Tuning a nanobody against a stress responsive alpha-beta barrel domain protein

The surface in question, on a stress responsive alpha-beta barrel domain protein, combines helical stretches, a short run of beta strand and neighbouring loops. It presents a mixture of charged, polar and hydrophobic side chains.

Target sequence: MIKGAVKRNMILHIVLFTFKKPYNWSSPVALEAEEITRNHPLHISEIRGWVCGRNVADRAVAADFVVLGMFDSQQDVAAYLVHDNHQVGVEKWKAIAEWNVVDIDLNSDLSHAYGLLQSLGIK

Starting nanobody: EVQLVESGGGLVQPGGSLTLSCAASGFTFSDSIMAWYRQAPGKKRELVAGIYVDGSTLYDDSVKGRFTISRDNAKNSVYLQMNSLRAEDTAVYYCARRGAYGEIYFSPVWGQGTLVTVSS

A model of the two together, with the target as the first chain:
């Protein structure tokens, strides 16, 4: 049993948002959604790491905004998802964007996950 | 060792004012996101105000216009000016470090708390 003394908590939650027409970063509602999302860590104690940022790629396949969140467990992700502050963010984004989610369990492959986080500029 | 020490709490009448202070040590204060939280009896700990590294601020709606968070990086201190206090502001107030620039995974640091009682 290699997990008997868990030292580090390891769910990386990744969300990619893509604006619906006609919304973009000039839209006031987009700026509001971004601000609410940026502030989630101050309201939601389950969030142990948080980075968000706008896309800089000029490609048809590019999303418009990314969120990277670090959590101690899948249960903590679930608590975050239903948190009232998160739901305010969901209502703002739902009006203007669609999104895709990937949750990565870093506990099972910590050494490779650390290299990935460094390559994303999260430190 | 990393420490946050709150001071300035006490008993005050409704409509009164208090200034809370939080002295920080053991970490690079100027790179840190700092915040005040409060916990009233029987309630969960809730954000009151936060201040980012660049000085931008965030307030809970219940305190907007009445409370002001500020920081002094030269003194490694964060402050909460509380005006027009109400009975519902009664709580233990906690200073917290909620992250730093460049951290992948942060370990929150909490002070021990300072009690504010608003009662006539």
């Amino acid at each position: 049993m290699i997990k008997g003394a868990v030292k580090r908590n390891m769910i990386l939650h990744i969300v990619l948002f893509t604006f619906k027409k006609p919304y973009n970063w000039s839209s006031p509602v987009a700026l509001e959604a971004e601000e609410i999302t940026r502030n989630h860590p101050l309201h939601i104690s389950e969030i142990r790491g948080w980075v968000c940022g706008r896309n800089v790629a000029d490609r048809a396949v590019a999303a418009d905004f990314v969120v990277l969140g670090m959590f101690d467990s899948q249960q903590d992700v679930a608590a975050y998802l239903v948190h009232d502050n998160h739901q305010v963010g969901v209502e703002k984004w739902k009006a203007i964007a669609e999104w895709n989610v990937v949750d990565i369990d870093l506990n099972s492959d910590l050494s490779h996950a650390y290299g990935l986080l460094q390559s994303l500029g999260i430190k | 060792e990393v420490q946050l020490v709150e001071s300035g709490g006490g008993l005050v009448q409704p409509g009164g004012s208090l200034t809370l202070s939080c002295a920080a040590s053991g970490f690079t204060f100027s790179d840190s996101i700092m915040a005040w939280y409060r916990q009233a009896p029987g309630k969960k700990r809730e954000l009151v105000a936060g201040i980012y590294v660049d000085g931008s601020t965030l307030y809970d709606d219940s305190v907007k216009g009445r409370f002001t968070i500020s920081r002094d990086n030269a003194k490694n201190s964060v402050y909460l000016q509380m005006n027009s206090l109400r009975a519902e502001d009664t709580a233990v107030y906690y200073c917290a470090r909620r992250g730093a620039y460049g951290e992948i995974y942060f370990s929150p640091v909490w002070g021990q708390g300072t009690l504010v009682t608003v009662s006539s």

Every structure and every effect on binding here is a computed estimate, plausible but never measured. Numbering runs sequentially along each chain, not by an antibody scheme. Mutations are always in the nanobody, and each variant is compared with the parent sequence, the best design so far.

Q: Does Y105L, in CDR3, give stronger predicted binding than the starting sequence?

A: No, predicted binding weakens. The nanobody cannot be placed reliably on the target with either tyrosine or leucine here, so no contact explains the decline. Tyr105 stays.

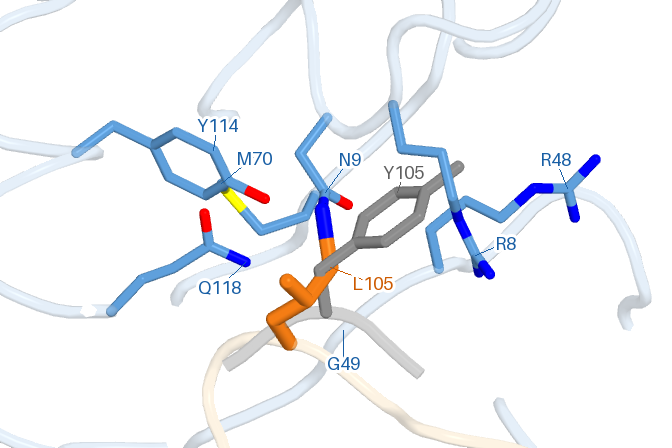
Y105L near target Arg8, Arg48 and Tyr114, with the old side chain gray, the new one orange and target residues blue. In every panel, a dashed line is a polar contact in that particular model; the text counts only contacts that most of the models share.

Q: If we introduce G50L/I104M, in CDR2 and CDR3, should we expect improvement?

A: No, expect a decline. One mutation adds bulk where there was no side chain, and the other makes a branched side chain more flexible. The binding position remains uncertain, leaving the cause unknown, and both are dropped.

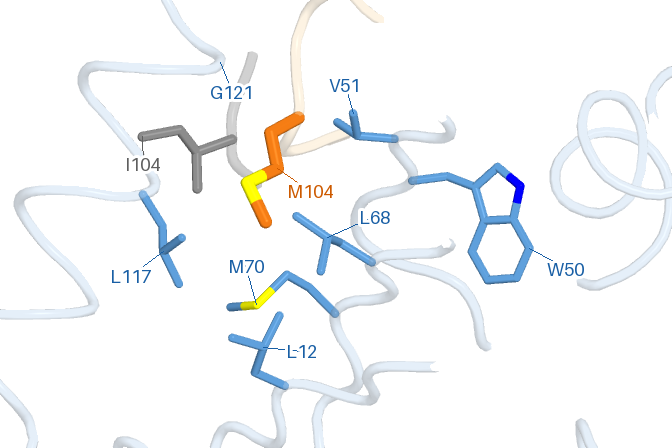
I104M with target Trp50, Val51 and Leu117.

Q: In which direction does S56R/L58V, in CDR2, shift predicted affinity?

A: Upward; affinity likely rises, and a well-defined pose appears. Arg56 forms a salt bridge with target Glu35, while Val58 rests against target Asn39 and Leu42. Charge pairing and compact hydrophobic packing both plausibly suit this helix, but their contributions cannot be separated. This variant becomes the parent sequence.

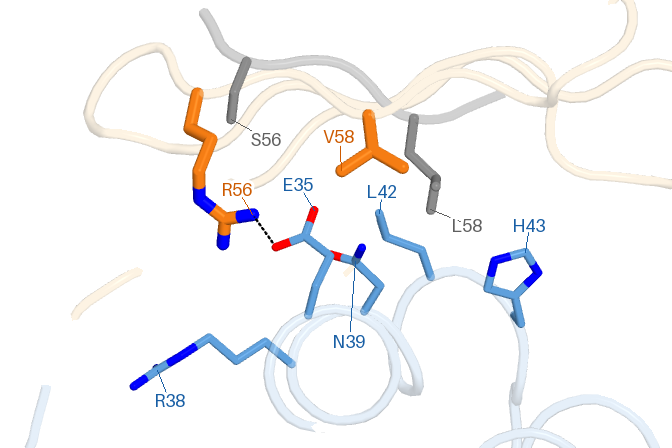
S56R/L58V with target Glu35, Asn39 and Leu42.

Q: Does R56S/V58K strengthen predicted binding?

A: No, modelled binding weakens sharply and the pose becomes uncertain. Serine cannot form the salt bridge to target Glu35, and lysine puts a long, charged side chain where valine met target Asn39 and Leu42. Either could contribute, and neither is kept.

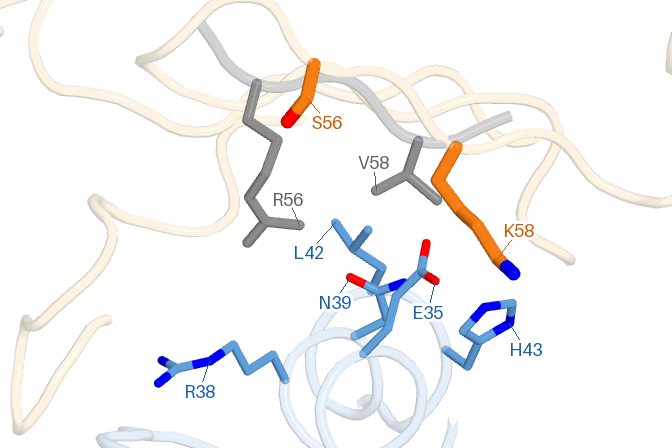
R56S/V58K with target Glu35, Arg38, Asn39 and Leu42.

Q: Should we expect I104A/Y105Q, in CDR3, to improve the binder?

A: No, expect a steep decline, with no dependable pose. In the parent sequence, Ile104 lies against target Tyr114, Leu117 and Gln118, while Tyr105 hydrogen-bonds to target Arg8, Arg48 and Asp72 and also contacts Met10. Alanine removes hydrophobic bulk and glutamine lacks the ring, so lost packing is a likely cause. The parent sequence stands.

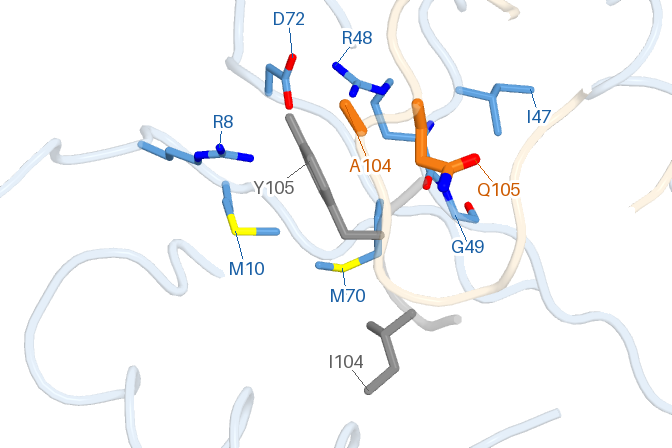
I104A/Y105Q laid onto the parent's pose, with target Arg8, Met10, Arg48 and Asp72.

Q: Which way does R98T/Y105N, also in CDR3, move predicted affinity?

A: Far downward, and the nanobody no longer settles in a clear position. Its Arg98 had hydrogen-bonded to the backbone of target Pro41 and leaned on Leu42. Threonine is probably too short for that, and asparagine may likewise miss the partners of Tyr105. Both mutations are discarded.

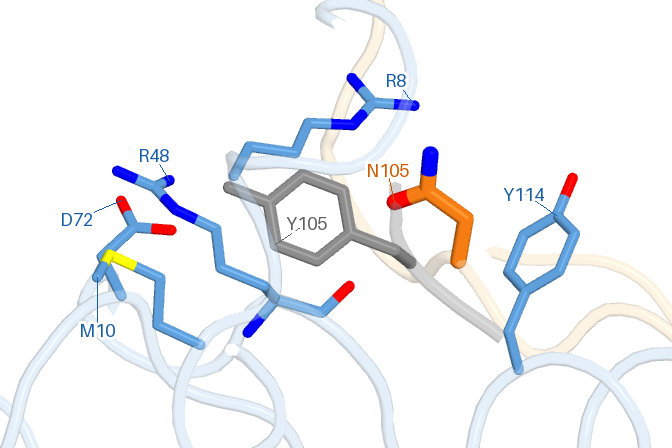
Y105N with target Arg8, Arg48 and Asp72.

Q: Does Y101W/F106K, in CDR3, bring stronger predicted binding?

A: No, computed binding is much weaker, without a reliable pose. Previously, Tyr101 touched target Lys123, and Phe106 packed against target Arg48 and Gly49, hydrogen-bonding to Arg48 through its backbone. Lysine beside that arginine may be repelled, although the bulkier tryptophan could also matter. Neither is retained.

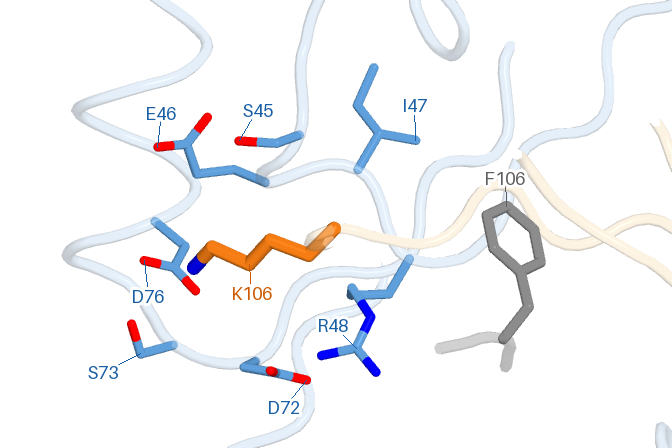
F106K laid onto the parent's pose, with target Glu46, Arg48 and Asp72.

Q: If we introduce F106Y/P108Q, in CDR3, should the binder improve?

A: No, expect no meaningful change. Tyr106 preserves the backbone pairing with target Arg48 and the packing against Arg48 and Gly49, as a similar ring might. Pro108 only grazed target Arg48, and Gln108 merely brushes it and Ser45. Elsewhere, Val58 loses contact with target Asn39. The parent sequence is unchanged.

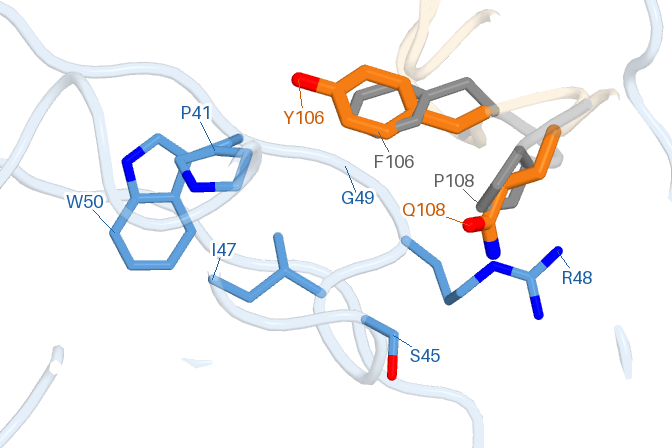
F106Y/P108Q with target Ser45, Arg48 and Gly49.

Q: In which direction does E103W, in CDR3, shift predicted affinity?

A: Strongly upward. Glu103 had no consistent partner, whereas Trp103 pairs its backbone with that of target Trp50 and packs against Val51, Leu117, Leu120 and Gly121. A large ring presumably suits this hydrophobic patch much better than a carboxylate does.

The pose also shifts. Tyr105 gains backbone pairing with target Arg48 and packing against Pro41 and Trp50. Meanwhile, Tyr52 loses its hydrogen bond to the backbone of target Arg38, and Ile104 leaves target Tyr114 and Leu117. E103W joins the parent sequence.

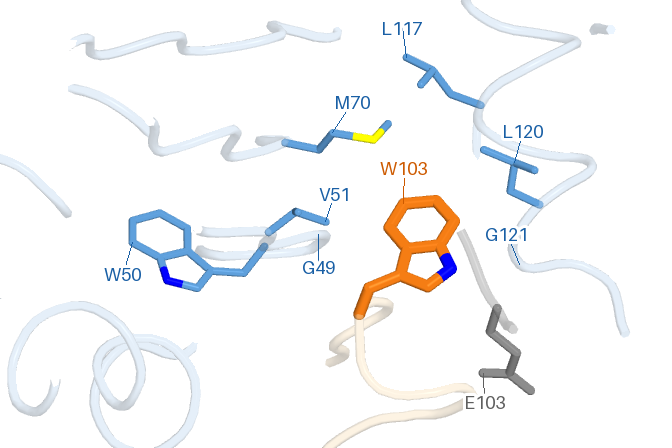
E103W, with the earlier binder laid onto the new pose, beside target Trp50, Val51, Leu117 and Leu120.

Q: Does D31R/F106S, in CDR1 and CDR3, strengthen predicted binding?

A: No, predicted binding weakens greatly. Nanobody position 31 makes no lasting contact with either side chain. Phe106 now only skims target Arg48, whereas Ser106 packs against it and pairs with its backbone, so the contacts do not explain the loss. The variant is set aside.

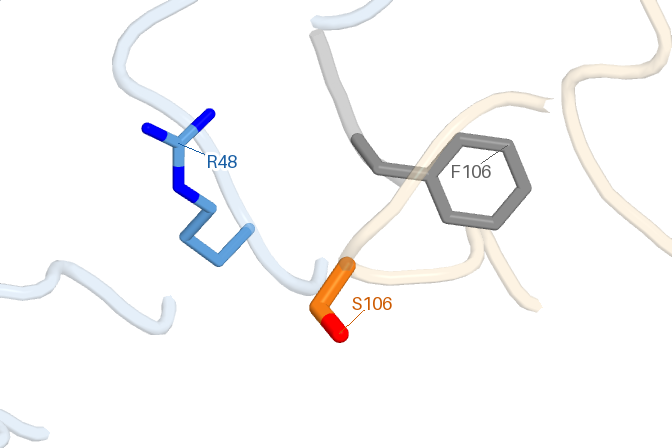
F106S with target Arg48.

Q: Should we expect improvement from I104L/S107P, in CDR3?

A: Yes, improvement is expected. Ile104 rested on target Gly121, while Leu104 has only glancing contact with target Arg48. Pro107 replaces serine's hydrogen bond to that arginine with packing. Trp103 also gains target Tyr114, and Val58 loses target Leu42. Proline may stiffen the loop favorably, but neither mutation is tested alone. Both enter the parent sequence.

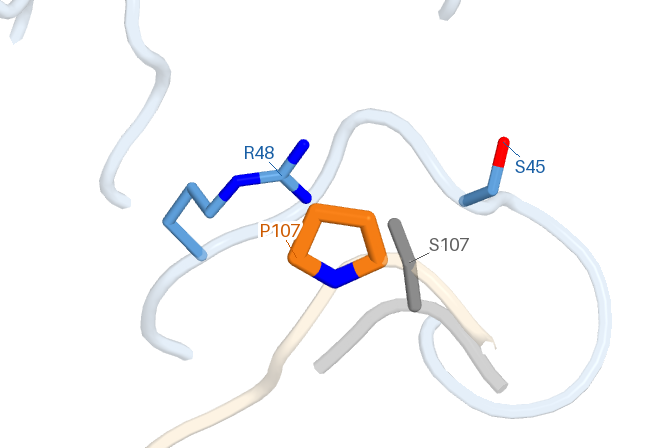
S107P with target Ser45 and Arg48.

Q: Which way does R56S/W103F move predicted affinity?

A: Neither way; affinity is likely about the same. Position 56 trades its salt bridge to target Glu35 and hydrogen bond to Asn39 for a hydrogen bond to Arg38. Phe103 keeps the backbone pairing with target Trp50 but loses tryptophan's packing against Tyr114, Leu117, Gln118 and Gly121.

New contacts may compensate: Arg97 hydrogen-bonds to the backbone of target Gly121, Leu104 meets target Tyr114, and the Tyr105 backbone bonds to target Gln118. The parent sequence keeps Arg56 and Trp103.

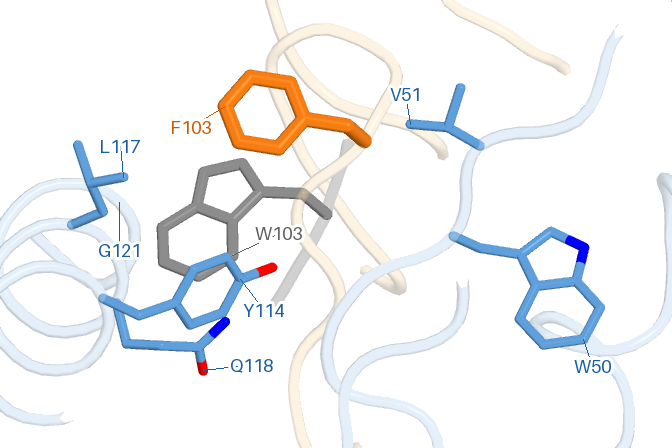
W103F with target Trp50, Tyr114, Leu117 and Gln118.

Q: Does D54I/Y105M, in CDR2 and CDR3, give stronger predicted binding?

A: No, modelled binding weakens. Position 54 hardly reaches target Lys123 in either form. Met105 retains tyrosine's backbone pairing and its packing against target Pro41, Arg48, Gly49 and Trp50, and adds Ile47. The contacts thus offer no clear cause, though a flat ring may fit better than a flexible chain. Neither mutation is kept.

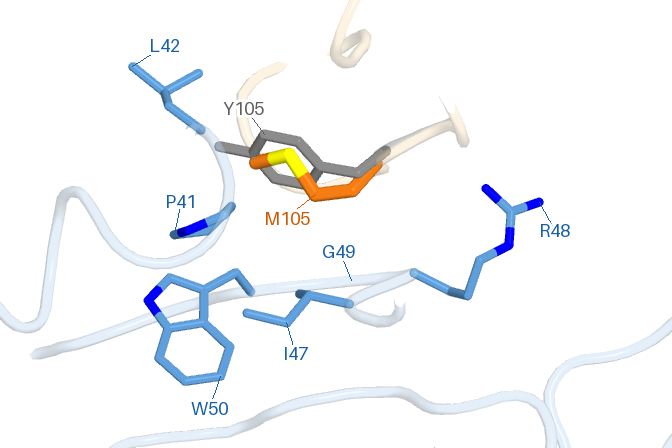
Y105M with target Pro41, Ile47, Arg48 and Trp50.

Q: If we introduce Y52H/Y105E, in CDR2 and CDR3, should we expect a gain?

A: No, expect a large decline and an unresolved pose. In the parent sequence, Tyr52 hydrogen-bonds to target Asn39 and lies against Leu42. Histidine may not reach as well, and glutamate brings charge to where the Tyr105 ring packed, by target Pro41 and Trp50. Both tyrosines stay.

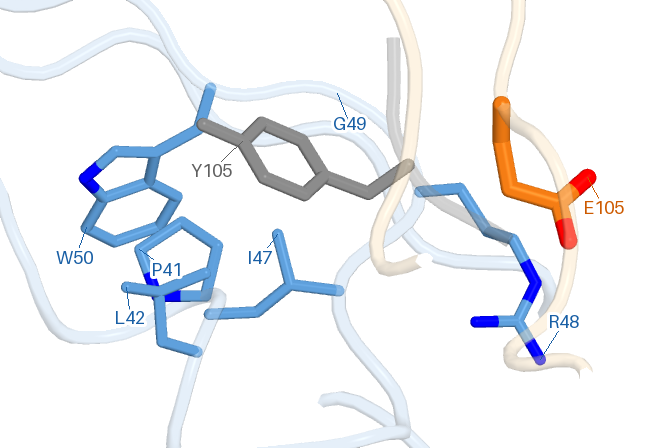
Y105E laid onto the parent's pose, with target Pro41, Arg48 and Trp50.

Q: In which direction does F106D shift predicted affinity?

A: Steeply downward. Both phenylalanine and aspartate scarcely meet target Arg48. Elsewhere, Trp103 exchanges target Tyr114 for Gly49, Val58 regains target Leu42, and Arg98 adds a hydrogen bond to the backbone of target Ile47. These changes do not readily explain so large a loss; perhaps the ring supports the shape of CDR3 itself. Phe106 stays.

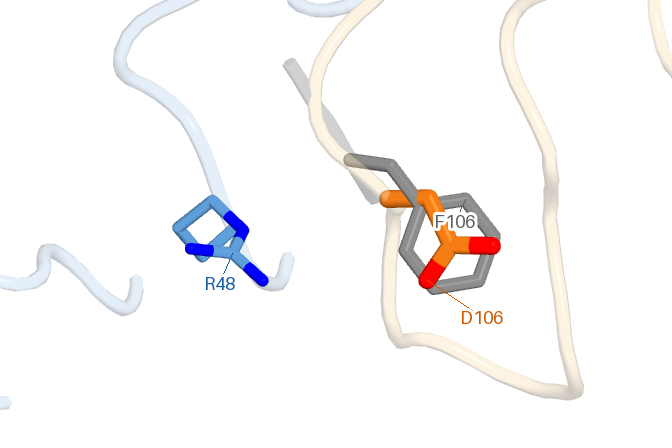
F106D with target Arg48.

The best design overall carries S56R/L58V/E103W/I104L/S107P. It has a confidently modelled interface and is predicted to bind far better than the start.

Final sequence: EVQLVESGGGLVQPGGSLTLSCAASGFTFSDSIMAWYRQAPGKKRELVAGIYVDGRTVYDDSVKGRFTISRDNAKNSVYLQMNSLRAEDTAVYYCARRGAYGWLYFPPVWGQGTLVTVSS

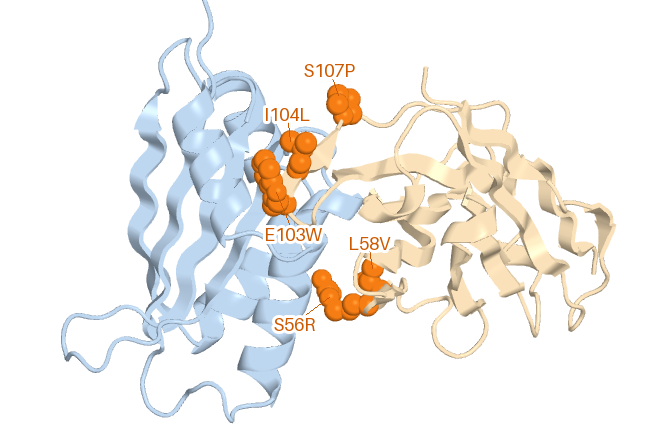
The whole final complex, with the target pale blue, the nanobody pale orange and side chains that differ from the start as orange spheres.

For this target, the predictions favor a CDR3 that pairs its backbone with the strand at target Arg48 and Trp50, using aromatic residues at nanobody positions 103 and 105. Tryptophan at 103 gives the clearest single gain and covers the patch around target Leu117, although phenylalanine is tolerated alongside R56S. Tyrosine is preferred at 105, where every variant with a replacement fares worse. Leu104 and Pro107 help as a pair, and position 106 appears to need an aromatic ring despite little direct contact.

Around target Asn39 and Leu42, the modelled interface uses nanobody Tyr52, Arg98 and framework Tyr37 for hydrogen bonds, with framework Leu47 adding hydrophobic packing. Arg56 and compact Val58 are favored together, though the salt bridge seems dispensable in some settings. The predictions argue against small or charged replacements for the rings at nanobody positions 105 and 106, and against leaving glutamate at 103.